Editing a nanobody against muconolactone delta-isomerase

The target is muconolactone delta-isomerase from Bacteroidota, and the binder is a 113-residue nanobody.

Target sequence: MKIKHLQFSILFVILLFSNTIFSQSNSNKMEQSGTPKAENRIQAILTLDMENIPSNFQEIIKHEQEVVAKWKAEGILESLFLRQTKNGAVLIFKGVDEEKVKELMVTLPLYKLKKSVEYFSLIKQF

Starting nanobody: QVQLQESGGGLVQAGGSLRLSCAASGNVSSIIIMGWYRQAPGKEREFVAAIIRGVMRAYADSVKGRFTISRDNAKNTVYLQMNSLKPEDTAVYYCASNDGEYWGQGTQVTVSS

Predicted complex (target, then binder):
Amino acid sequence: MKIKHLQFSILFVILLFSNTIFSQSNSNKMEQSGTPKAENRIQAILTLDMENIPSNFQEIIKHEQEVVAKWKAEGILESLFLRQTKNGAVLIFKGVDEEKVKELMVTLPLYKLKKSVEYFSLIKQF
Amino acid sequence: QVQLQESGGGLVQAGGSLRLSCAASGNVSSIIIMGWYRQAPGKEREFVAAIIRGVMRAYADSVKGRFTISRDNAKNTVYLQMNSLKPEDTAVYYCASNDGEYWGQGTQVTVSS
Repeated sequence: MKIKHLQFSILFVILLFSNTIFSQSNSNKMEQSGTPKAENRIQAILTLDMENIPSNFQEIIKHEQEVVAKWKAEGILESLFLRQTKNGAVLIFKGVDEEKVKELMVTLPLYKLKKSVEYFSLIKQF
Repeated sequence: QVQLQESGGGLVQAGGSLRLSCAASGNVSSIIIMGWYRQAPGKEREFVAAIIRGVMRAYADSVKGRFTISRDNAKNTVYLQMNSLKPEDTAVYYCASNDGEYWGQGTQVTVSS
């Protein structure tokens, strides 16, 4: 017997924006006001509610891996840790400010299972 | 191709414990989710527990607090520790990968009152 497969068409209609190389728009400051310094990091700590997982969970996880792989390739996701004692992940972003990180996090397929997310601004020492 | 082999089923008294094992072989690098499902006579197969990427764990409400899923990465083996067993846990337990892309043959668990 196979698990009833529900074709949940996750439409990425919104994500077909062609990337513009000019994402350093900053009207009120010098060049550094729109681009975080190289040592700056944003940590996101995601806790997931896995009480009722959907029947298409593998597809959701595959999509999640694609999103994360894209961020890694773009150089904005430095590290990802799967949490051992709670369901969730810790993500370390670089080159983007906290507001942008919040926008990115809501695009994760697993975000719909979010129980909580915490954000911390960090300065990398080494 | 992935092959899944369950073991550890048997007869146990209510309140007792069993540990099921599911050994995976073949193209194991393609496995993202390993899970346990069960089917009692006359009922539809139902989700029991899953481990995702070897770390995240999900459980059906009926087994939370009694069952624990875990993985031995070195052996490509997933375990289901079943404690405080009840007669309603009686079923054939199946190991499955990636939302049921591959299934084991099943192992019978019988809990007597």

Numbering is sequential along each chain and follows no antibody scheme. The target's site includes helical residues Phe57, Gln58, Ile61, Lys62 and Gln65, strand residue Leu82, and loops carrying Met50, Glu51, Ile53, Pro54, Ser55 and Asn87. The nanobody meets it mainly through three binding loops, CDR1, CDR2 and CDR3.

Each trial edits the best design so far, called the template, and is compared with it. All structures and outcomes are computed rather than measured, so they may be mistaken.

Trial 1. Problem: Does D99E with E101Y strengthen or weaken the complex? Solution: The pair is predicted to weaken it. In the template's CDR3, Asp99 hydrogen-bonds to the backbone of target Phe57 and Gln58, while Glu101 only grazes that glutamine. The variant has no reliable modelled placement, so its contacts are unknown and neither edit can be singled out.

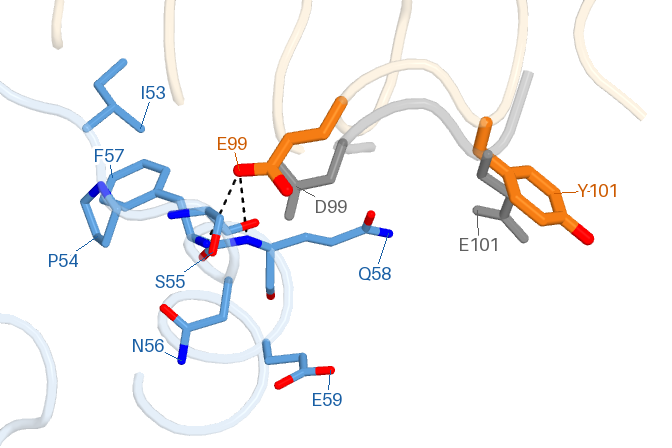
D99E and E101Y near target Phe57 and Gln58, with old side chains in gray, new ones in orange and target residues in blue. The close-ups each come from a single predicted structure, whose polar contacts are dashed; a bond that most other predictions lack is treated as absent in the text.

Trial 2. Problem: Is N98Y with D99H positive, negative or null for affinity? Solution: Negative, by prediction. The template's Asn98 and Asp99 both rest against target Gln58. Two aromatic rings may be hard to fit into this part of CDR3, but the variant yields no trustworthy complex to check.

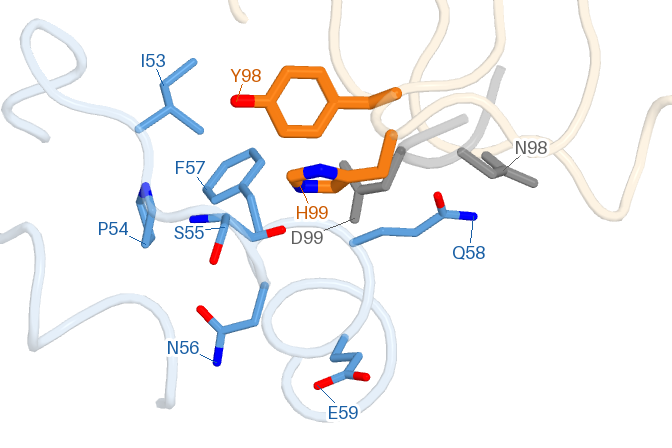
N98Y and D99H beside target Asn56, Phe57 and Gln58.

Trial 3. Problem: Should D99N with E101Q go into the affinity-maturation round? Solution: No; the pair seems to undermine predicted binding. Both edits turn CDR3 acids near target Gln58 into neutral amides of similar size. Keeping the shapes is apparently not enough, though the variant's placement is too uncertain to show why.

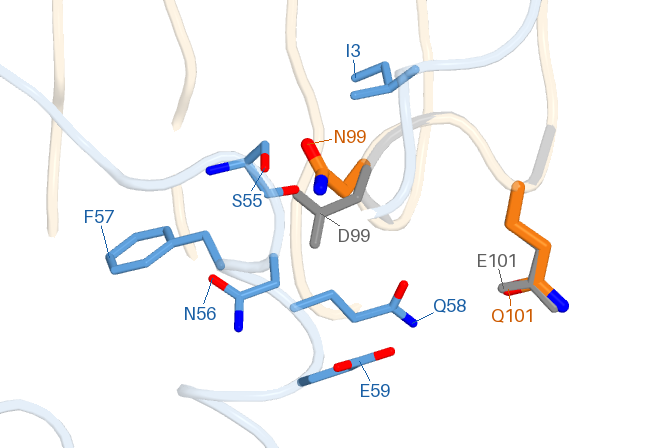
D99N and E101Q laid onto the template's pose, near target Phe57 and Gln58.

Trial 4. Problem: Is binding preserved, improved or reduced following I33W with D99E? Solution: Reduced, in the model. Ile33 in CDR1 lies against target Phe57 and Gln58, the same residues that binder Asp99 holds by their backbone. Enlarging both side chains could crowd this patch, but no dependable structure emerges to confirm it.

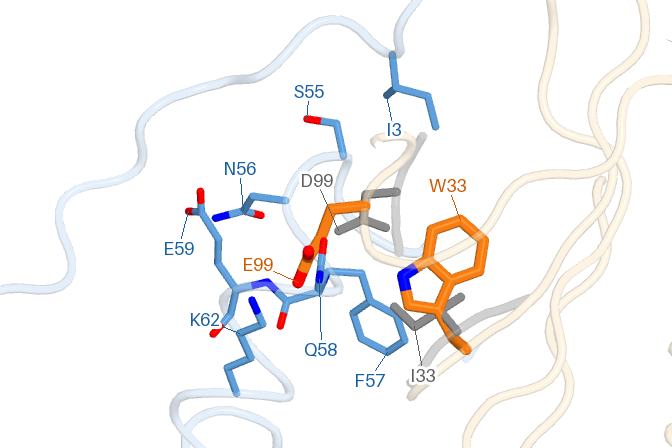
I33W and D99E overlaid on the template's pose, with target Phe57, Gln58 and Lys62.

Trial 5. Problem: Should I expect A58S to boost binding? Solution: Yes, a boost is predicted. Ala58 in CDR2 sits against target Met50 and Ile53. Serine keeps the Met50 contact and adds a hydrogen bond to that residue's backbone, although the Ile53 contact drops away here. The gain plausibly comes from a hydroxyl that satisfies an exposed loop backbone while adding little bulk. A58S joins the template.

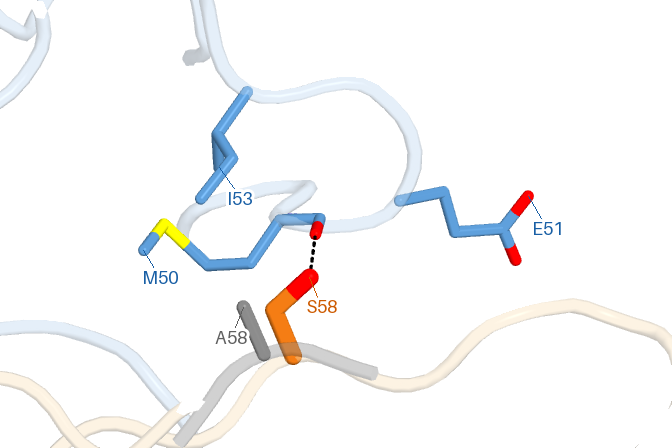
A58S beside target Met50, Glu51 and Ile53.

Trial 6. Problem: True or false: S58F strengthens binding? Solution: False; predicted binding gets much weaker. Phenylalanine replaces the binder's small serine with a large ring that cannot make a side-chain hydrogen bond to target Met50. The variant has no convincing placement, so crowding against the loop remains an inference.

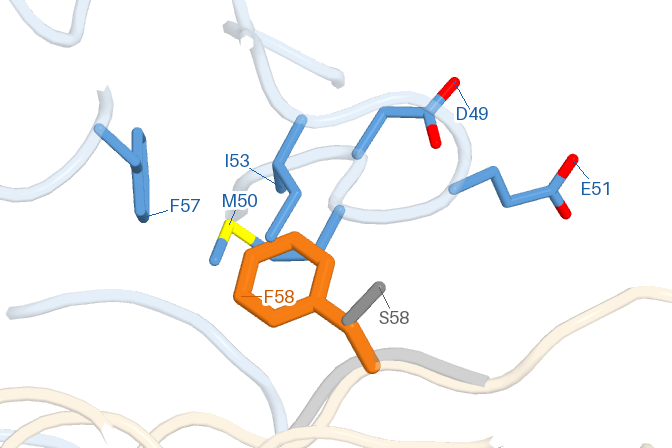
S58F laid onto the template's pose, near target Met50, Ile53 and Phe57.

Trial 7. Problem: Does R53H with S58V strengthen or weaken the complex? Solution: It weakens the modelled complex greatly. In the template's CDR2, Arg53 lies against target Ile61 and Leu82, and Ser58 bonds to target Met50. Histidine has less reach than arginine, and valine is branched and lacks a hydroxyl. Either could matter, and the new contacts cannot be assigned.

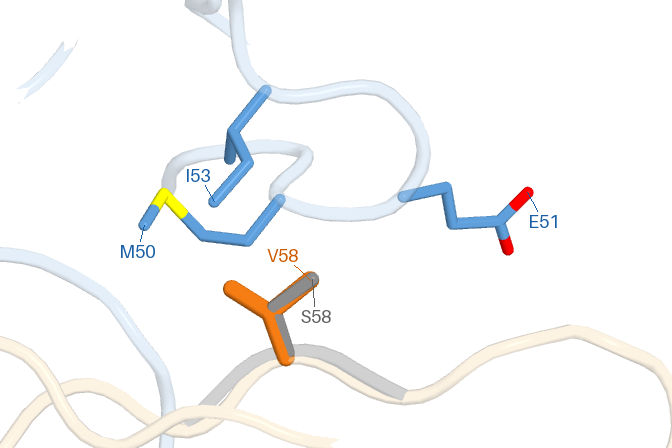
S58V overlaid on the template's pose, beside target Met50, Glu51 and Ile53.

Trial 8. Problem: How does R53L rate for affinity: positive, negative or null? Solution: Positive, the prediction suggests. Leucine touches target Ile61 and Leu82, just as arginine does, and the binder's neighboring Ile52 gains a contact with target Met50. These partners are all nonpolar, so a hydrophobic side chain probably suits the area better than a long, charged one. R53L is carried forward alongside A58S.

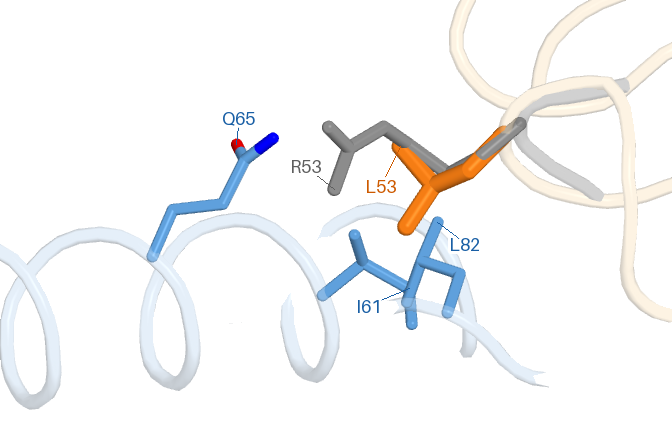
R53L with target Ile61, Gln65 and Leu82.

Trial 9. Problem: Should S58E go into the affinity-maturation round? Solution: No; it is expected to undermine binding severely. The template's Ser58 bonds to the backbone of target Met50 and now touches target Ile53 too. Glutamate is longer and, when charged, cannot donate a hydrogen bond from its side chain. That may explain the loss, though the variant cannot be placed with confidence.

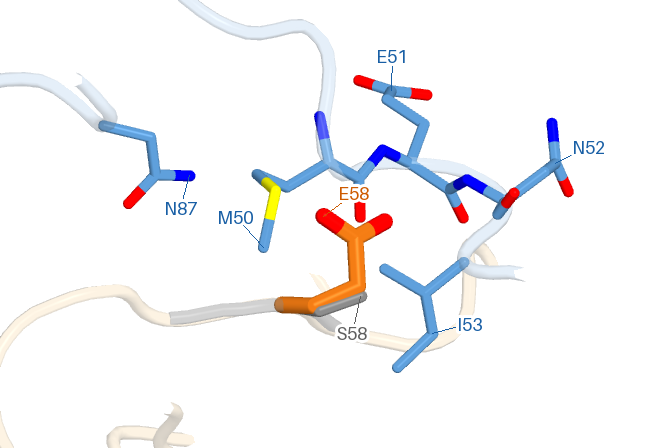
S58E laid onto the template's pose, near target Met50, Glu51 and Asn87.

Trial 10. Problem: Is binding preserved, improved or reduced following I33H? Solution: Sharply reduced, by prediction. Histidine keeps this CDR1 position against target Gln58 and even adds a hydrogen bond to it, but loses isoleucine's contact with target Phe57. Elsewhere, binder Ile32 gains target Gln58, while binder Ile52 loses target Met50. The new bond seems a poor trade for the hydrophobic packing.

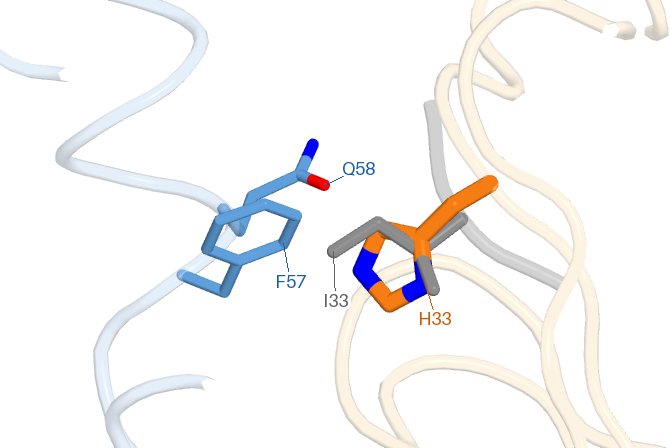
I33H beside target Phe57 and Gln58.

Trial 11. Problem: Should I expect Y59V to boost binding? Solution: No, expect about the same binding. Tyr59 in CDR2 only brushes target Glu51, and valine makes no consistent target contact. The position appears to contribute little to the interface, and the template keeps its tyrosine.

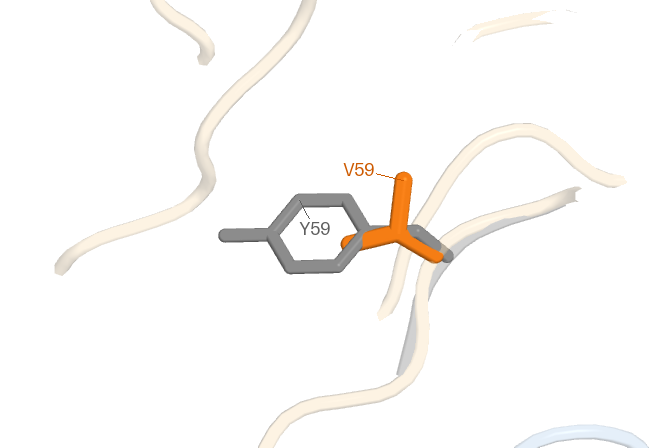
Y59V, with no target residue close enough to be drawn.

Trial 12. Problem: True or false: D99V strengthens binding? Solution: False; computed binding gets weaker. Valine gives up aspartate's hydrogen bonds to the backbone of target Phe57 and Gln58 and merely skims target Ile53. Packing also shifts around the binder's Ile32, Ile33 and Ile52, with both gains and losses. The likeliest cause is that a nonpolar side chain cannot satisfy those backbone groups.

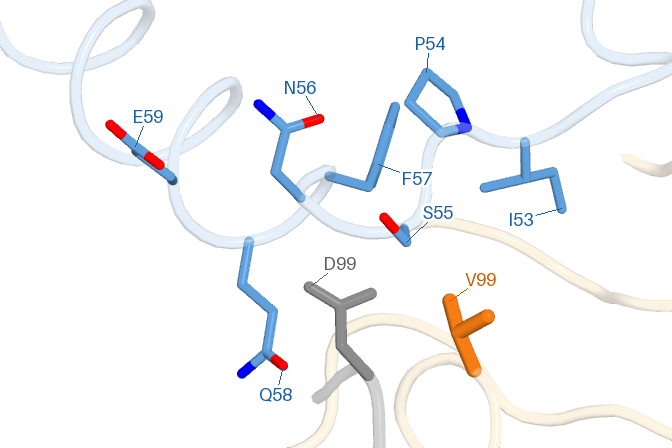
D99V near target Ile53, Phe57 and Gln58.

Trial 13. Problem: Does D99S strengthen or weaken the complex? Solution: It weakens it, according to the model. Serine also loses the bonds to target Phe57 and Gln58, leaving only a faint touch on target Ser55. Polarity alone appears insufficient at this CDR3 position, perhaps because serine is too short to reach.

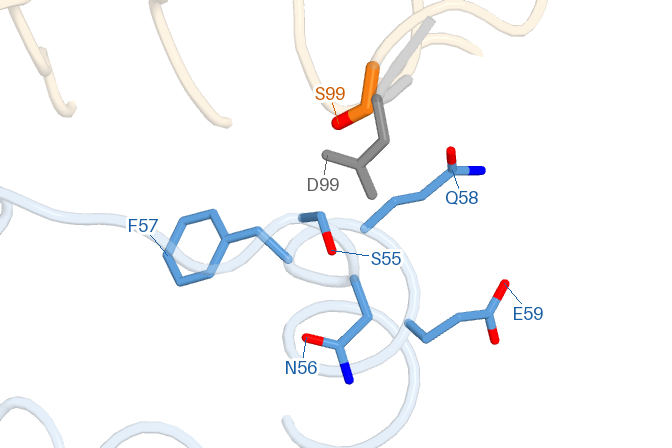
D99S near target Ser55, Phe57 and Gln58.

Trial 14. Problem: Is I52F positive, negative or null for affinity? Solution: The expected effect is negative. Ile52 in CDR2 nestles against target Met50, Phe57 and Ile61. Phenylalanine keeps them all and adds target Ile53, while binder Ile33 gains target Ile61. The contacts do not explain the decline, a reminder that touching more of the target need not help.

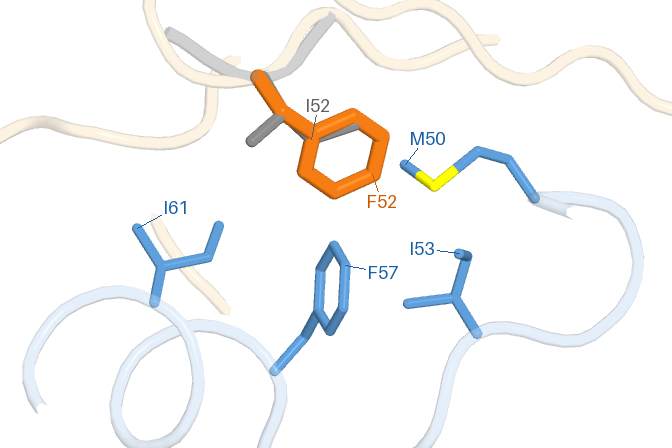
I52F among target Met50, Ile53, Phe57 and Ile61.

Trial 15. Problem: Should I32N with D99Q go into the affinity-maturation round? Solution: Yes; the pair seems to boost predicted binding. In CDR1, Ile32 leans on target Ile61 and Lys62, whereas Asn32 hydrogen-bonds to target Gln58 and Gln65 and rests against Gln58 and Ile61. In CDR3, Gln99 keeps the backbone bonds to target Phe57 and Gln58, adds one to Pro54, and moves its packing from Gln58 to Ser55 and Phe57. Target Ile61 gains contact with binder Ile33 but loses binder Ile52 and Leu53. Amides both donate and accept hydrogen bonds, which may suit these polar partners, but neither edit can take the credit alone. Both join the template.

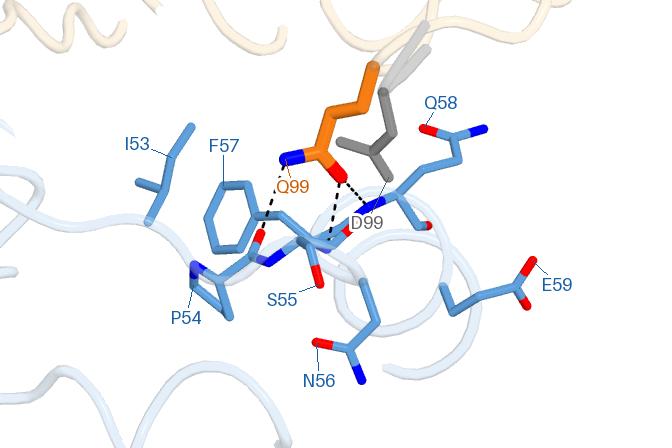
D99Q beside target Pro54, Ser55, Phe57 and Gln58.

Trial 16. Problem: Is binding preserved, improved or reduced following I33Q with Q99T? Solution: Modelled binding is greatly reduced. The template's Ile33 covers target Phe57, Gln58 and Ile61, and its Gln99 bonds to the nearby target backbone. The edits make the first polar and the second shorter. Either could hurt, but the variant's structure is too uncertain to say.

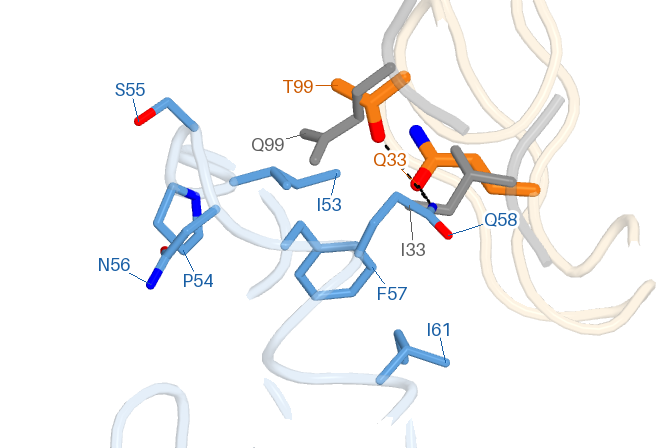
I33Q and Q99T near target Pro54, Phe57, Gln58 and Ile61.

Trial 17. Problem: Should I expect A50E to boost binding? Solution: No, expect a steep decline. At this CDR2 position, alanine and glutamate alike scarcely reach target Ile53, and target Ile61 simply trades binder Ile33 for binder Ile52. These shifts do not account for so large a loss. One possibility is that a bigger, charged side chain is poorly accommodated here.

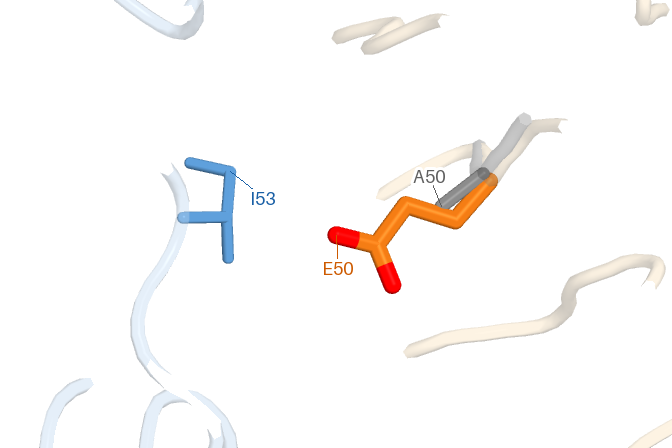
A50E beside target Ile53.

Trial 18. Problem: True or false: N32Q with S58L strengthens binding? Solution: False; predicted binding gets far weaker. Glutamine lengthens the binder side chain that bonds to target Gln58 and Gln65, and leucine removes the hydroxyl facing target Met50. No reliable complex results. The loss fits the other enlargements of binder Ser58, although N32Q may contribute.

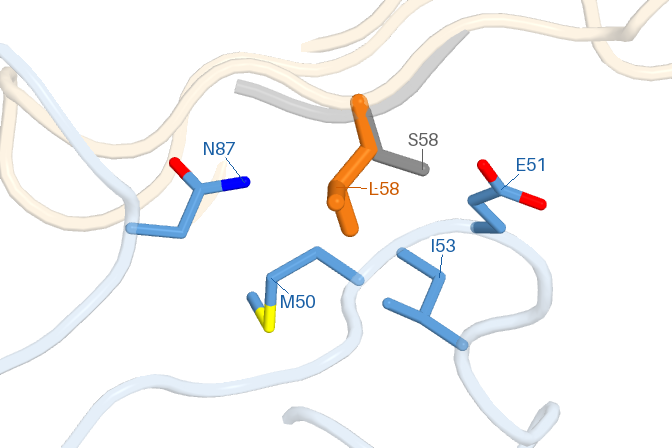
S58L overlaid on the template's pose, near target Met50, Ile53 and Asn87.

The best design overall is the template from trial 15, carrying I32N, R53L, A58S and D99Q. It is predicted to bind far better than the starting nanobody, and its interface is modelled with confidence.

Final nanobody: QVQLQESGGGLVQAGGSLRLSCAASGNVSSINIMGWYRQAPGKEREFVAAIILGVMRSYADSVKGRFTISRDNAKNTVYLQMNSLKPEDTAVYYCASNQGEYWGQGTQVTVSS

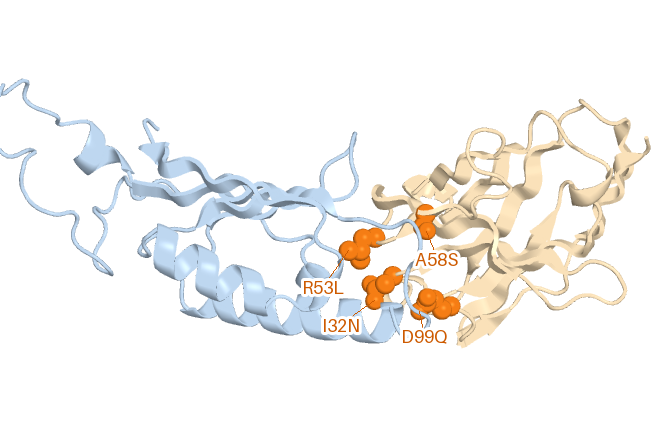
The whole final complex, with the target in pale blue, the binder in pale orange and the side chains that differ from the start as orange spheres.

So what does this target want from a binder? The predictions favor medium-sized aliphatic side chains over its hydrophobic surface: binder Ile33 on target Phe57 and Ile61, binder Ile52 on target Met50 and Phe57, and binder Leu53 on target Leu82. Around these, they favor polar side chains of suitable reach. The binder's small Ser58 bonds to the backbone of target Met50. Its Asn32 and Gln99, supported only as a pair, bond respectively to target Gln58 and Gln65 and to the backbone of target Pro54, Phe57 and Gln58.

Other modelled contacts go untested by edits. Binder Val55 touches target Leu82, binder Met56 and the backbone of Arg57 engage target Asn87, and framework Lys64 forms a salt bridge with target Glu51, which also lies near the binder's like-charged Asp61.

On the binder, the predictions argue against side chains larger than serine at position 58, histidine at 33, phenylalanine at 52, glutamate at 50, and residues at 99, such as valine or serine, that give up the hydrogen bonds to the target's backbone.